Nanobody design against I-Kappa-B like protein N1

A glutamate on a helix, set among exposed hydrophobic side chains, marks this site on I-Kappa-B like protein N1 from Microplitis demolitor bracovirus. Every structure and outcome here is computed, and none is confirmed by experiment.

Target: MEFSVRTIINNKVYINGENLLHAMCRHGNSLALSIIAQSINKNYQYLLNEYNREGRKCIHIAAVMHKGQVATELIIILLNFGADVNGRVLCTGDTVLHIAVYLKDYYLAEWLCRRSGININARNICRTHTISNSTEEKR

Starting nanobody: QLQLVESGGGLVQAGGSLRLSCTASGFADDMGWFRQGPGKEREFVASIRYRENTIYYADSVKGRFTISRDNAKNTLYLQMNSLKSEDTAVYYCAALQRDEGDRYEAQIYWGKGTRVTVSS

This is the structural model for those sequences.
């Protein structure tokens, strides 16, 4: 997969309704993502908020496809470019913190809890399971 | 402040080989090579992660170029084989250094570049 500013200018759409940032997060090459994010115009920040066909933004792809330090590196690059750490999956309302807890990615979950503006009390479609059938609460 | 010094560029005939080196003045987390050909945008060539040793290649160089790293010498290498005229470019070393605090930020450093010219 080739990563360049030309790809962004051409507004290429990938399989599953994904944009360049979805694809780069899926790939996991933090150095390449860093350089592209520093090179592109802020007018392209809208790519951070586009959904793929599963209702996921690029930040969610980073948390789903990777774990630990790889995931945090991708996410911090996106946050520095203007991503919302509390961004929600369209159909479920999951934030990256919900994803980290569900996948038992404790390094990522702990790291996310230390981010400025993180909403640790965000509710998603599965909140009934957390409240009525489980005693677990994310701290 | 991390400094990166590239070496190993030069003139080589098509089909030939060159080995580029990049020495860092200190520890870097990830390192990689980018290149900029005449009239073109800077493009990714190859990179390597420090801890996992995960290696990434651009499709245009896969199978011909090999990236490696000597952690004892803080030196990154690019072995370039089966060179083609389209590989003619200035090759830049890049490094990513992470601040692993609560408000961590990645800083990217660039070398000055080394010129590779592939004659036909």

Numbering runs sequentially along each chain, without an antibody scheme. The glutamate, target Glu73, initially forms salt bridges with binder Arg49 and Arg98, while binder Phe34, Leu96, Ile108 and Trp110 cover target Leu31 and Ile35. Replacements are always in the binder. Each mutant is built on the baseline, the best design so far.

1. Versus the baseline, Arg103→Pro, Tyr104→Gly and Ile108→Thr give about equal predicted binding. Pro103 takes over the tyrosine's packing against target Ile76, which may offset the missing ring. Thr108 keeps target Ile35 and trades packing on Ser34 for a hydrogen bond to Gln38. The baseline stays.

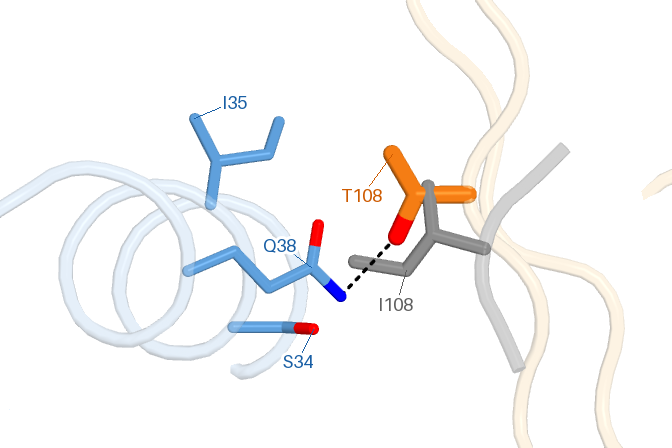
Ile108→Thr beside target Ser34, Ile35 and Gln38, with the old side chain gray, the new one orange and target residues blue. Throughout, dashed lines are the polar contacts of just the one model drawn; the text goes by what most predictions agree on, which may be fewer bonds.

2. Assessed for binding, the Asp29→Tyr, Asp30→Glu and Leu96→Ile mutant is predicted to be weaker and is dropped. In the baseline, Asp29 has no steady contact, Asp30 sits near the like charge of target Glu73, and Leu96 rests on target Leu31. The mutant has no reliable pose, so contacts cannot explain the loss.

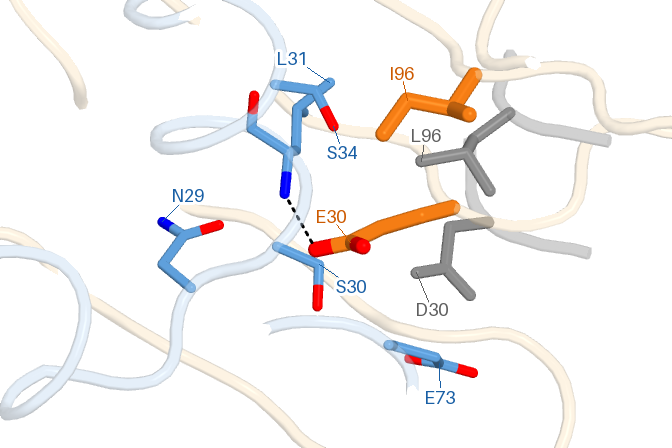
Asp30→Glu and Leu96→Ile with target Ser30, Leu31, Ser34 and Glu73.

3. Relative to the baseline, Arg49→Trp, Glu52→Met, Ala94→Lys and Asp102→Trp make a poorer predicted binder, which is set aside. The tryptophans replace the salt-bridge partners of target Glu73 and Arg114, and Lys94 adds charge near hydrophobic target Leu31 and Ile35. Either could hurt, but the new pose is uncertain.

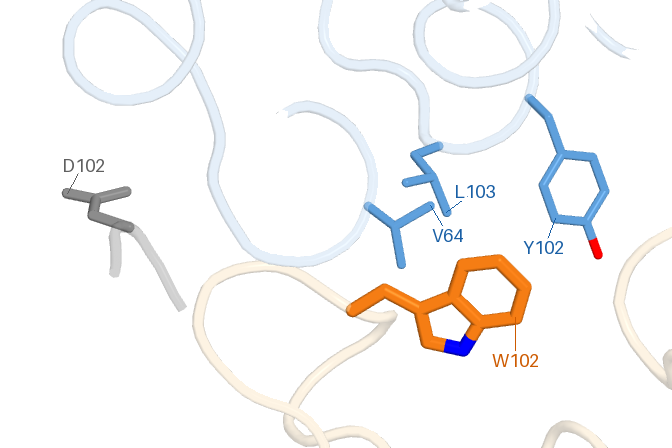
Asp102→Trp with target Val64, Tyr102 and Leu103, the old binder overlaid on the new pose.

4. The Arg98→Pro, Gly101→Asp and Tyr104→Asp mutant shows reduced predicted binding and is not kept. Proline cannot reproduce the arginine's salt bridge to target Glu73, and aspartate lacks the ring that covers target Ile76. Without a dependable pose, these are only plausible causes.

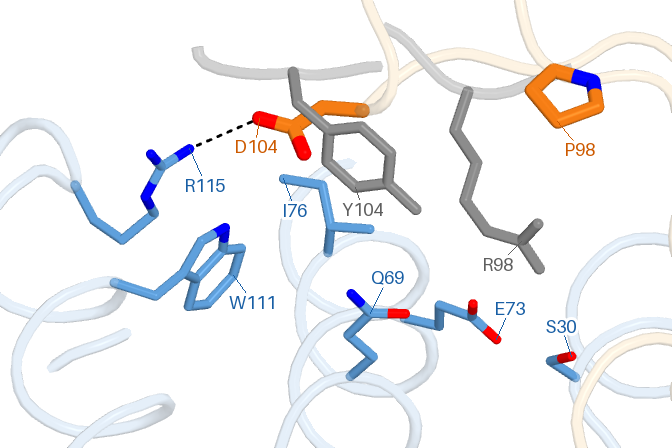
Tyr104→Asp and Arg98→Pro with target Glu73, Ile76, Trp111 and Arg115.

5. Per the model, Leu96→Asp, Arg103→Pro and Ile108→Val probably leave affinity about the same. Despite its charge, Asp96 still lies against target Leu31, while Val108 keeps target Ile35 and exchanges Ser34 for Gln38. New contacts with target Phe3 and Thr7 may balance a lost salt bridge to Arg114. The baseline stands.

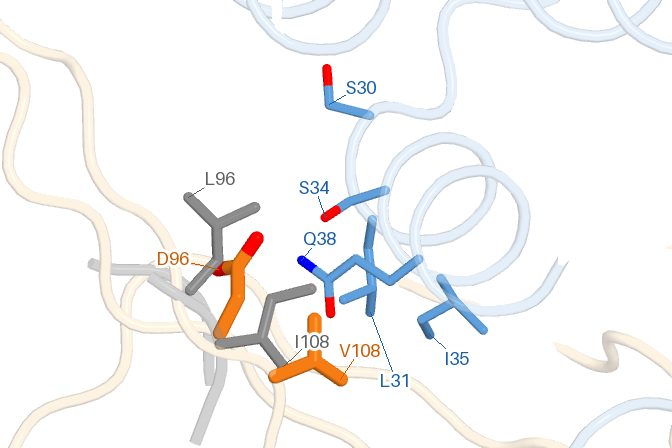
Ile108→Val and Leu96→Asp with target Leu31, Ser34, Ile35 and Gln38.

6. Versus the baseline, the Arg51→Ser, Arg103→Pro and Ile108→Val mutant is predicted to bind about equally well. Ser51 gives up the hydrogen bond to target Gln69, Pro103 gains target Ile76, and Val108 meets target Ile35 and Gln38. Gains and losses seem to cancel, and nothing carries forward.

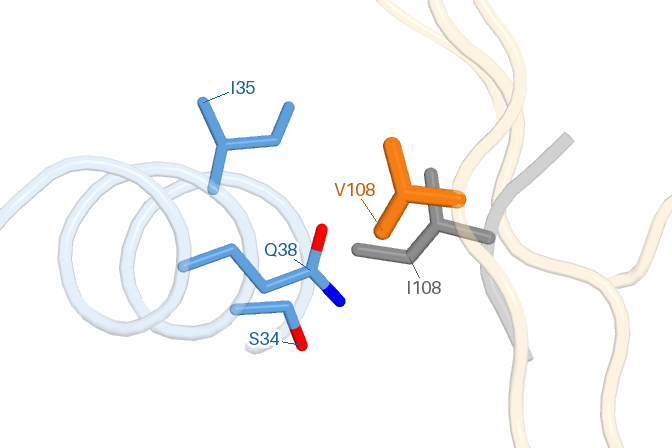
Ile108→Val beside target Ser34, Ile35 and Gln38.

7. Assessed for binding, the Asp29→Tyr, Leu96→Ile and Glu105→Thr mutant is predicted to be far stronger and becomes the baseline. Unlike the aspartate, Tyr29 packs against target Glu73 and hydrogen-bonds to it. Ile96 keeps target Leu31, and binder Arg49 leaves Glu73 for target Gly28 and Val70. Position 105 has no steady contact before or after. Mutant 2 also carries Tyr29 and Ile96, so keeping Asp30, gaining Thr105 or both appear to matter.

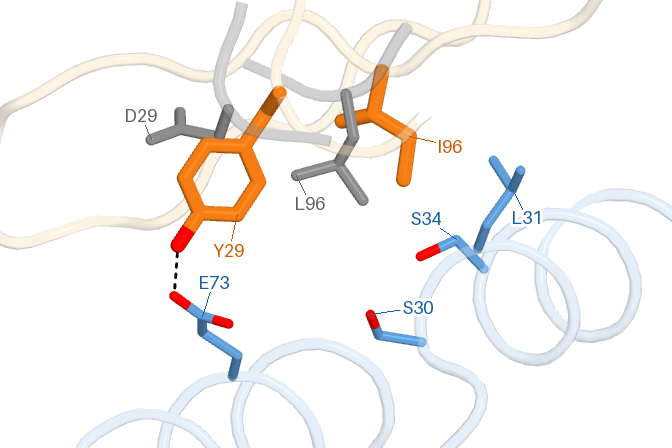
Leu96→Ile and Asp29→Tyr with target Ser30, Leu31, Ser34 and Glu73.

8. Relative to the baseline, Tyr29→Leu, Gly32→Phe, Arg98→Lys and Tyr104→Phe make a far poorer predicted binder, which is discarded. Leucine lacks the hydroxyl to bond with target Glu73, and Phe32 may crowd target Leu31, which the glycine only grazes. No trustworthy pose is available to test either idea.

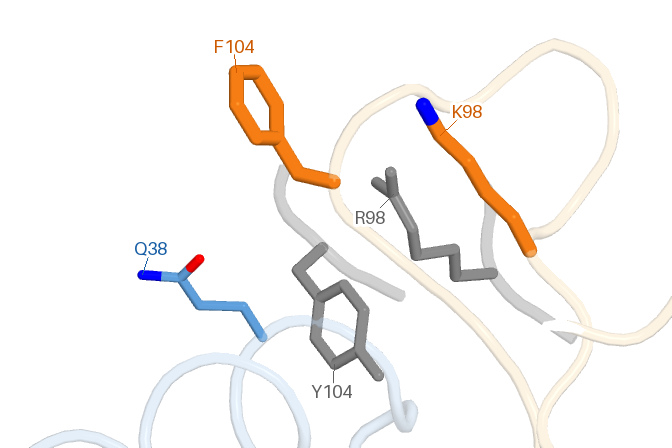
Tyr104→Phe and Arg98→Lys with target Gln38, the old binder overlaid on the new pose.

9. The Glu52→Asp, Asn53→Gly, Tyr104→Gly and Ile108→Thr mutant shows improved predicted binding, and all four replacements carry forward. Gly104 exchanges packing on target Ile76 and Ile77 for a backbone hydrogen bond to Asn80. Thr108 bonds to target Ser34 and keeps Ile35, plausibly suiting a side chain with both hydroxyl and methyl groups. Asp52 loosens from target Val70, Gly53 has no steady contact, and binder Tyr29 releases Glu73. No single replacement can be credited.

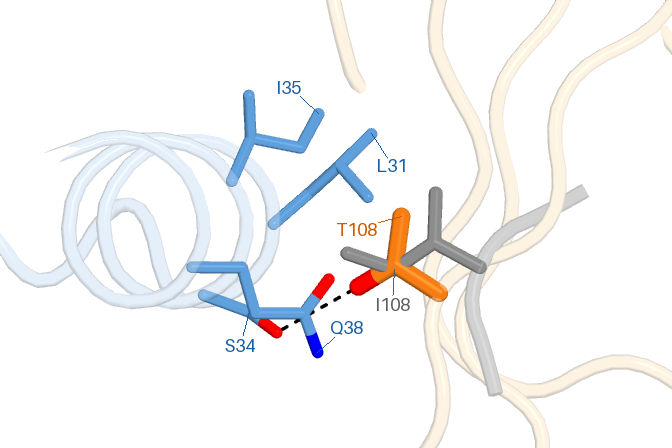
Ile108→Thr with target Leu31, Ser34, Ile35 and Gln38.

10. Per the model, Asp30→Val, Arg51→Asp, Ile96→Tyr and Gly104→Tyr probably lower affinity sharply, so the baseline stays. Valine cannot make the aspartate's hydrogen bond to target Ser30. Asp51 puts a like charge where arginine now pairs with target Glu73, and Tyr96 may be too large beside target Leu31. The pose is too uncertain to confirm any cause.

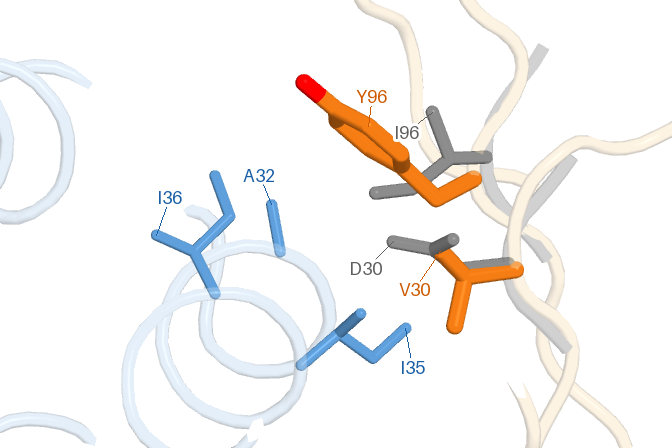
Ile96→Tyr and Asp30→Val with target Ala32, Ile35 and Ile36, the old binder overlaid on the new pose.

11. Versus the baseline, Arg51→Ser, Gly104→Asp, Thr105→Ile and Thr108→Val give about equal predicted binding and are not adopted. Ser51 swaps the salt bridge to target Glu73 for a hydrogen bond, and Val108 loses the bond to target Ser34. Asp104 may compensate, leaving target Asn80 to pack against Ile76 and pair with Arg115.

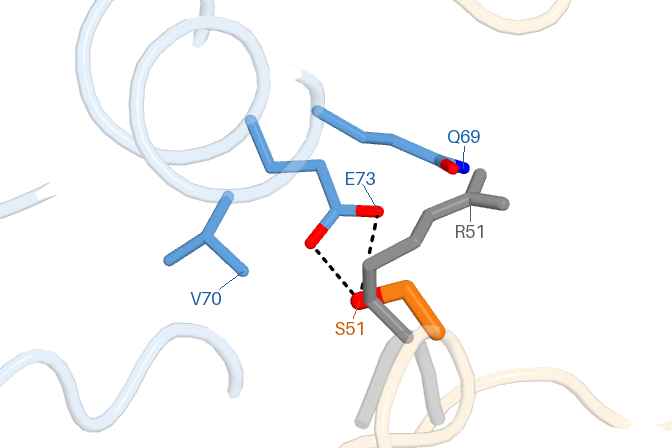
Arg51→Ser beside target Gln69, Val70 and Glu73.

12. Assessed for binding, the Met31→Val, Arg49→His, Tyr56→Gln and Thr108→Asn mutant is predicted to be far weaker and is dropped. In the baseline, Arg49 and Tyr56 hydrogen-bond to the target backbone around Gly28, and Thr108 engages target Ser34 and Ile35. Shorter side chains at 49 and 56 may not reach, though no reliable pose shows this.

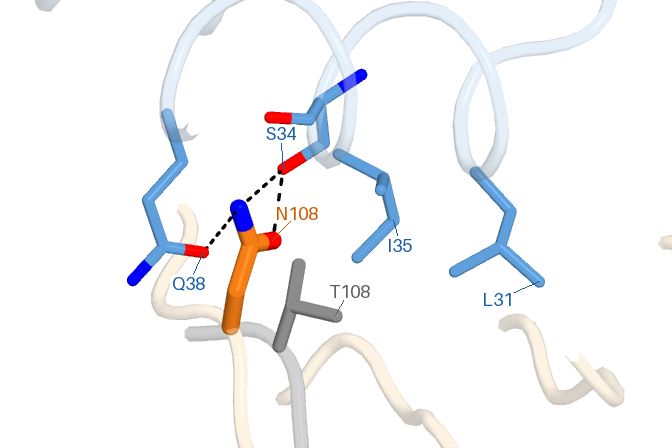
Thr108→Asn with target Leu31, Ser34, Ile35 and Gln38.

13. Relative to the baseline, Gly101→Asp, Thr105→Ile, Gln107→Tyr and Thr108→Val make a slightly poorer predicted binder, which is not kept. The first three positions contact the target lightly at most, before and after. Val108 packs against target Ser34, Ile35 and Gln38 but loses the hydrogen bond to Ser34, possibly a small cost.

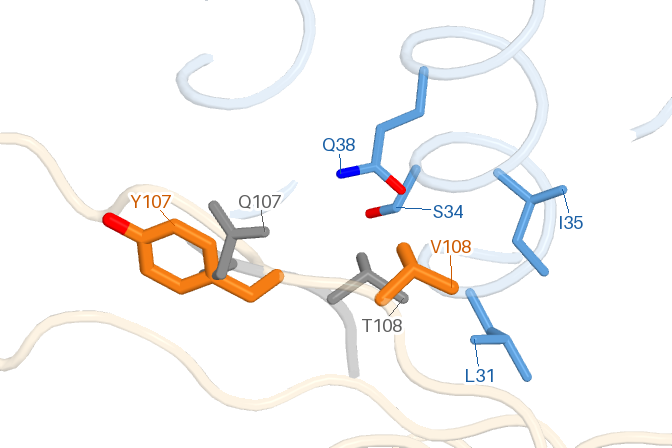
Thr108→Val and Gln107→Tyr with target Leu31, Ser34, Ile35 and Gln38.

14. The Met31→Trp, Arg98→Lys and Gly104→Phe mutant shows reduced predicted binding. Trp31, like methionine, only brushes target Leu31, and Lys98 loses target Glu73. Phe104 covers target Glu73, Ile76 and Ile77 but forfeits the backbone bond to Asn80. The added packing apparently fails to cover the losses, and the baseline stands.

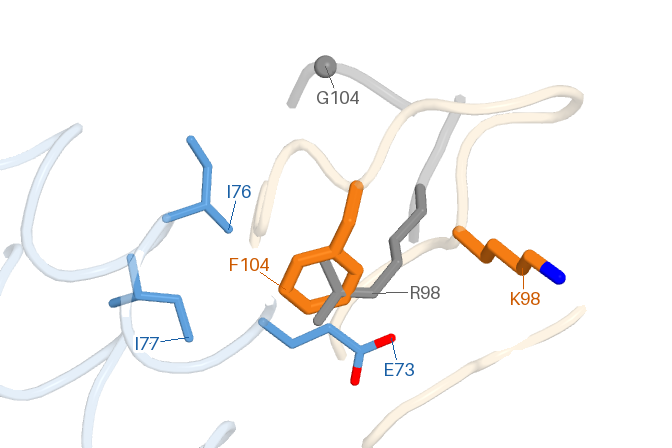
Gly104→Phe and Arg98→Lys with target Glu73, Ile76 and Ile77, the old binder overlaid on the new pose.

15. Per the model, Ala95→Trp, Arg98→Asn and Gly104→Thr probably lower affinity greatly, and they are discarded. Trp95 gains no firm contact, Asn98 only skims target Glu73, and Thr104 loses the bond to target Asn80. Binder Phe34 also leaves target Leu31, suggesting a disturbance beyond the replaced positions.

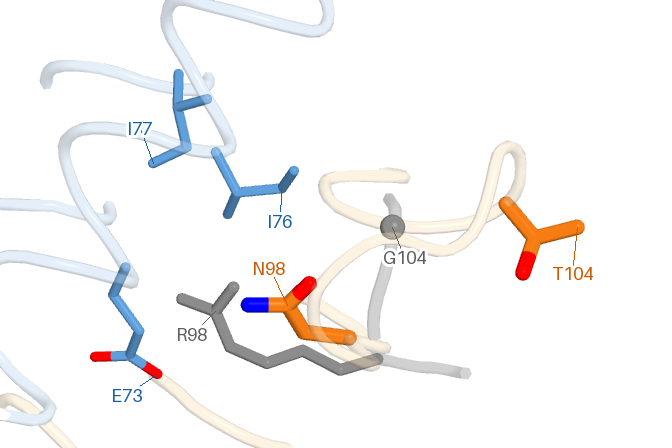
Arg98→Asn and Gly104→Thr with target Glu73, Ile76 and Ile77.

16. Versus the baseline, the Arg51→Asn, Arg98→His and Gly104→Val mutant is predicted to bind better and is adopted. Asn51 gives up the salt bridge to target Glu73 and bonds to the backbone of Gln69. His98 keeps the packing on Glu73, adds a hydrogen bond to it and reaches target Ile76. Val104 trades the bond to target Asn80 for hydrophobic contact with Ile76 and Leu79. Any of these may contribute.

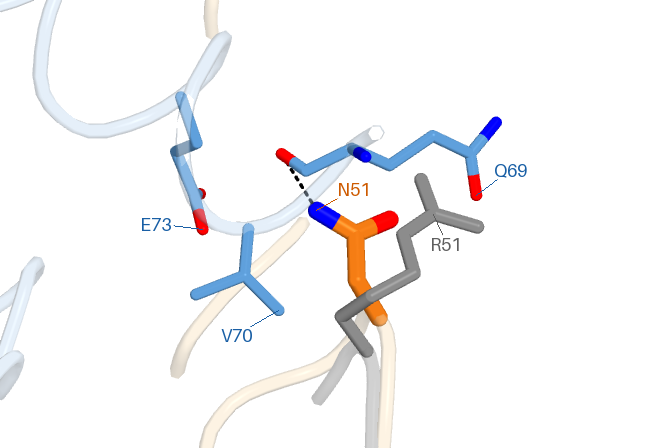
Arg51→Asn beside target Gln69, Val70 and Glu73.

Mutant 16 is the best design overall, predicted to bind far better than the start, with a confidently modelled interface. It carries Asp29→Tyr, Arg51→Asn, Glu52→Asp, Asn53→Gly, Leu96→Ile, Arg98→His, Tyr104→Val, Glu105→Thr and Ile108→Thr.

Final sequence: QLQLVESGGGLVQAGGSLRLSCTASGFAYDMGWFRQGPGKEREFVASIRYNDGTIYYADSVKGRFTISRDNAKNTLYLQMNSLKSEDTAVYYCAAIQHDEGDRVTAQTYWGKGTRVTVSS

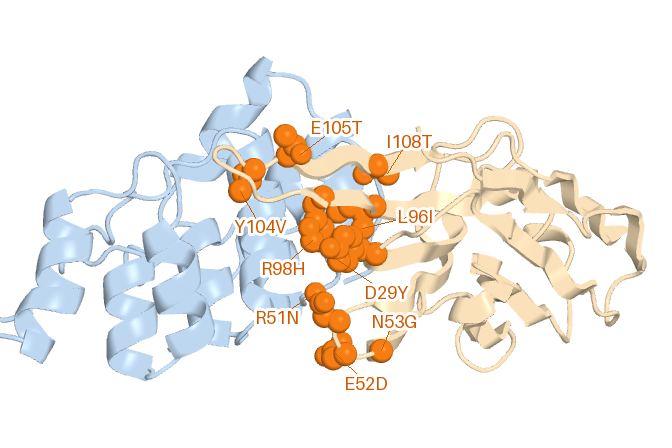
The final complex, with the target pale blue, the binder pale orange and side chains that differ from the start as orange spheres.

The predictions favor hydrophobic cover for target Leu31 and Ile35, supplied by binder Phe34, Ala94, Ile96 and Trp110. Beside them, position 108 suits a beta-branched side chain, with threonine able to bond to target Ser34. Around target Glu73, a salt bridge appears optional: binder His98 hydrogen-bonds to it, Asn51 engages target Gln69, and compact Val104 covers target Ile76 and Leu79.

They also favor keeping binder Asp30, Arg49 and Tyr56, which hydrogen-bond along target His27 to Ser30, since every mutant replacing one of them lacks a reliable pose. Replacements always come in groups here, so individual verdicts remain inferences. With that caution, the predictions disfavor large aromatics at binder positions 31, 32, 95 and 96, lysine at 94, and proline, lysine or asparagine at 98.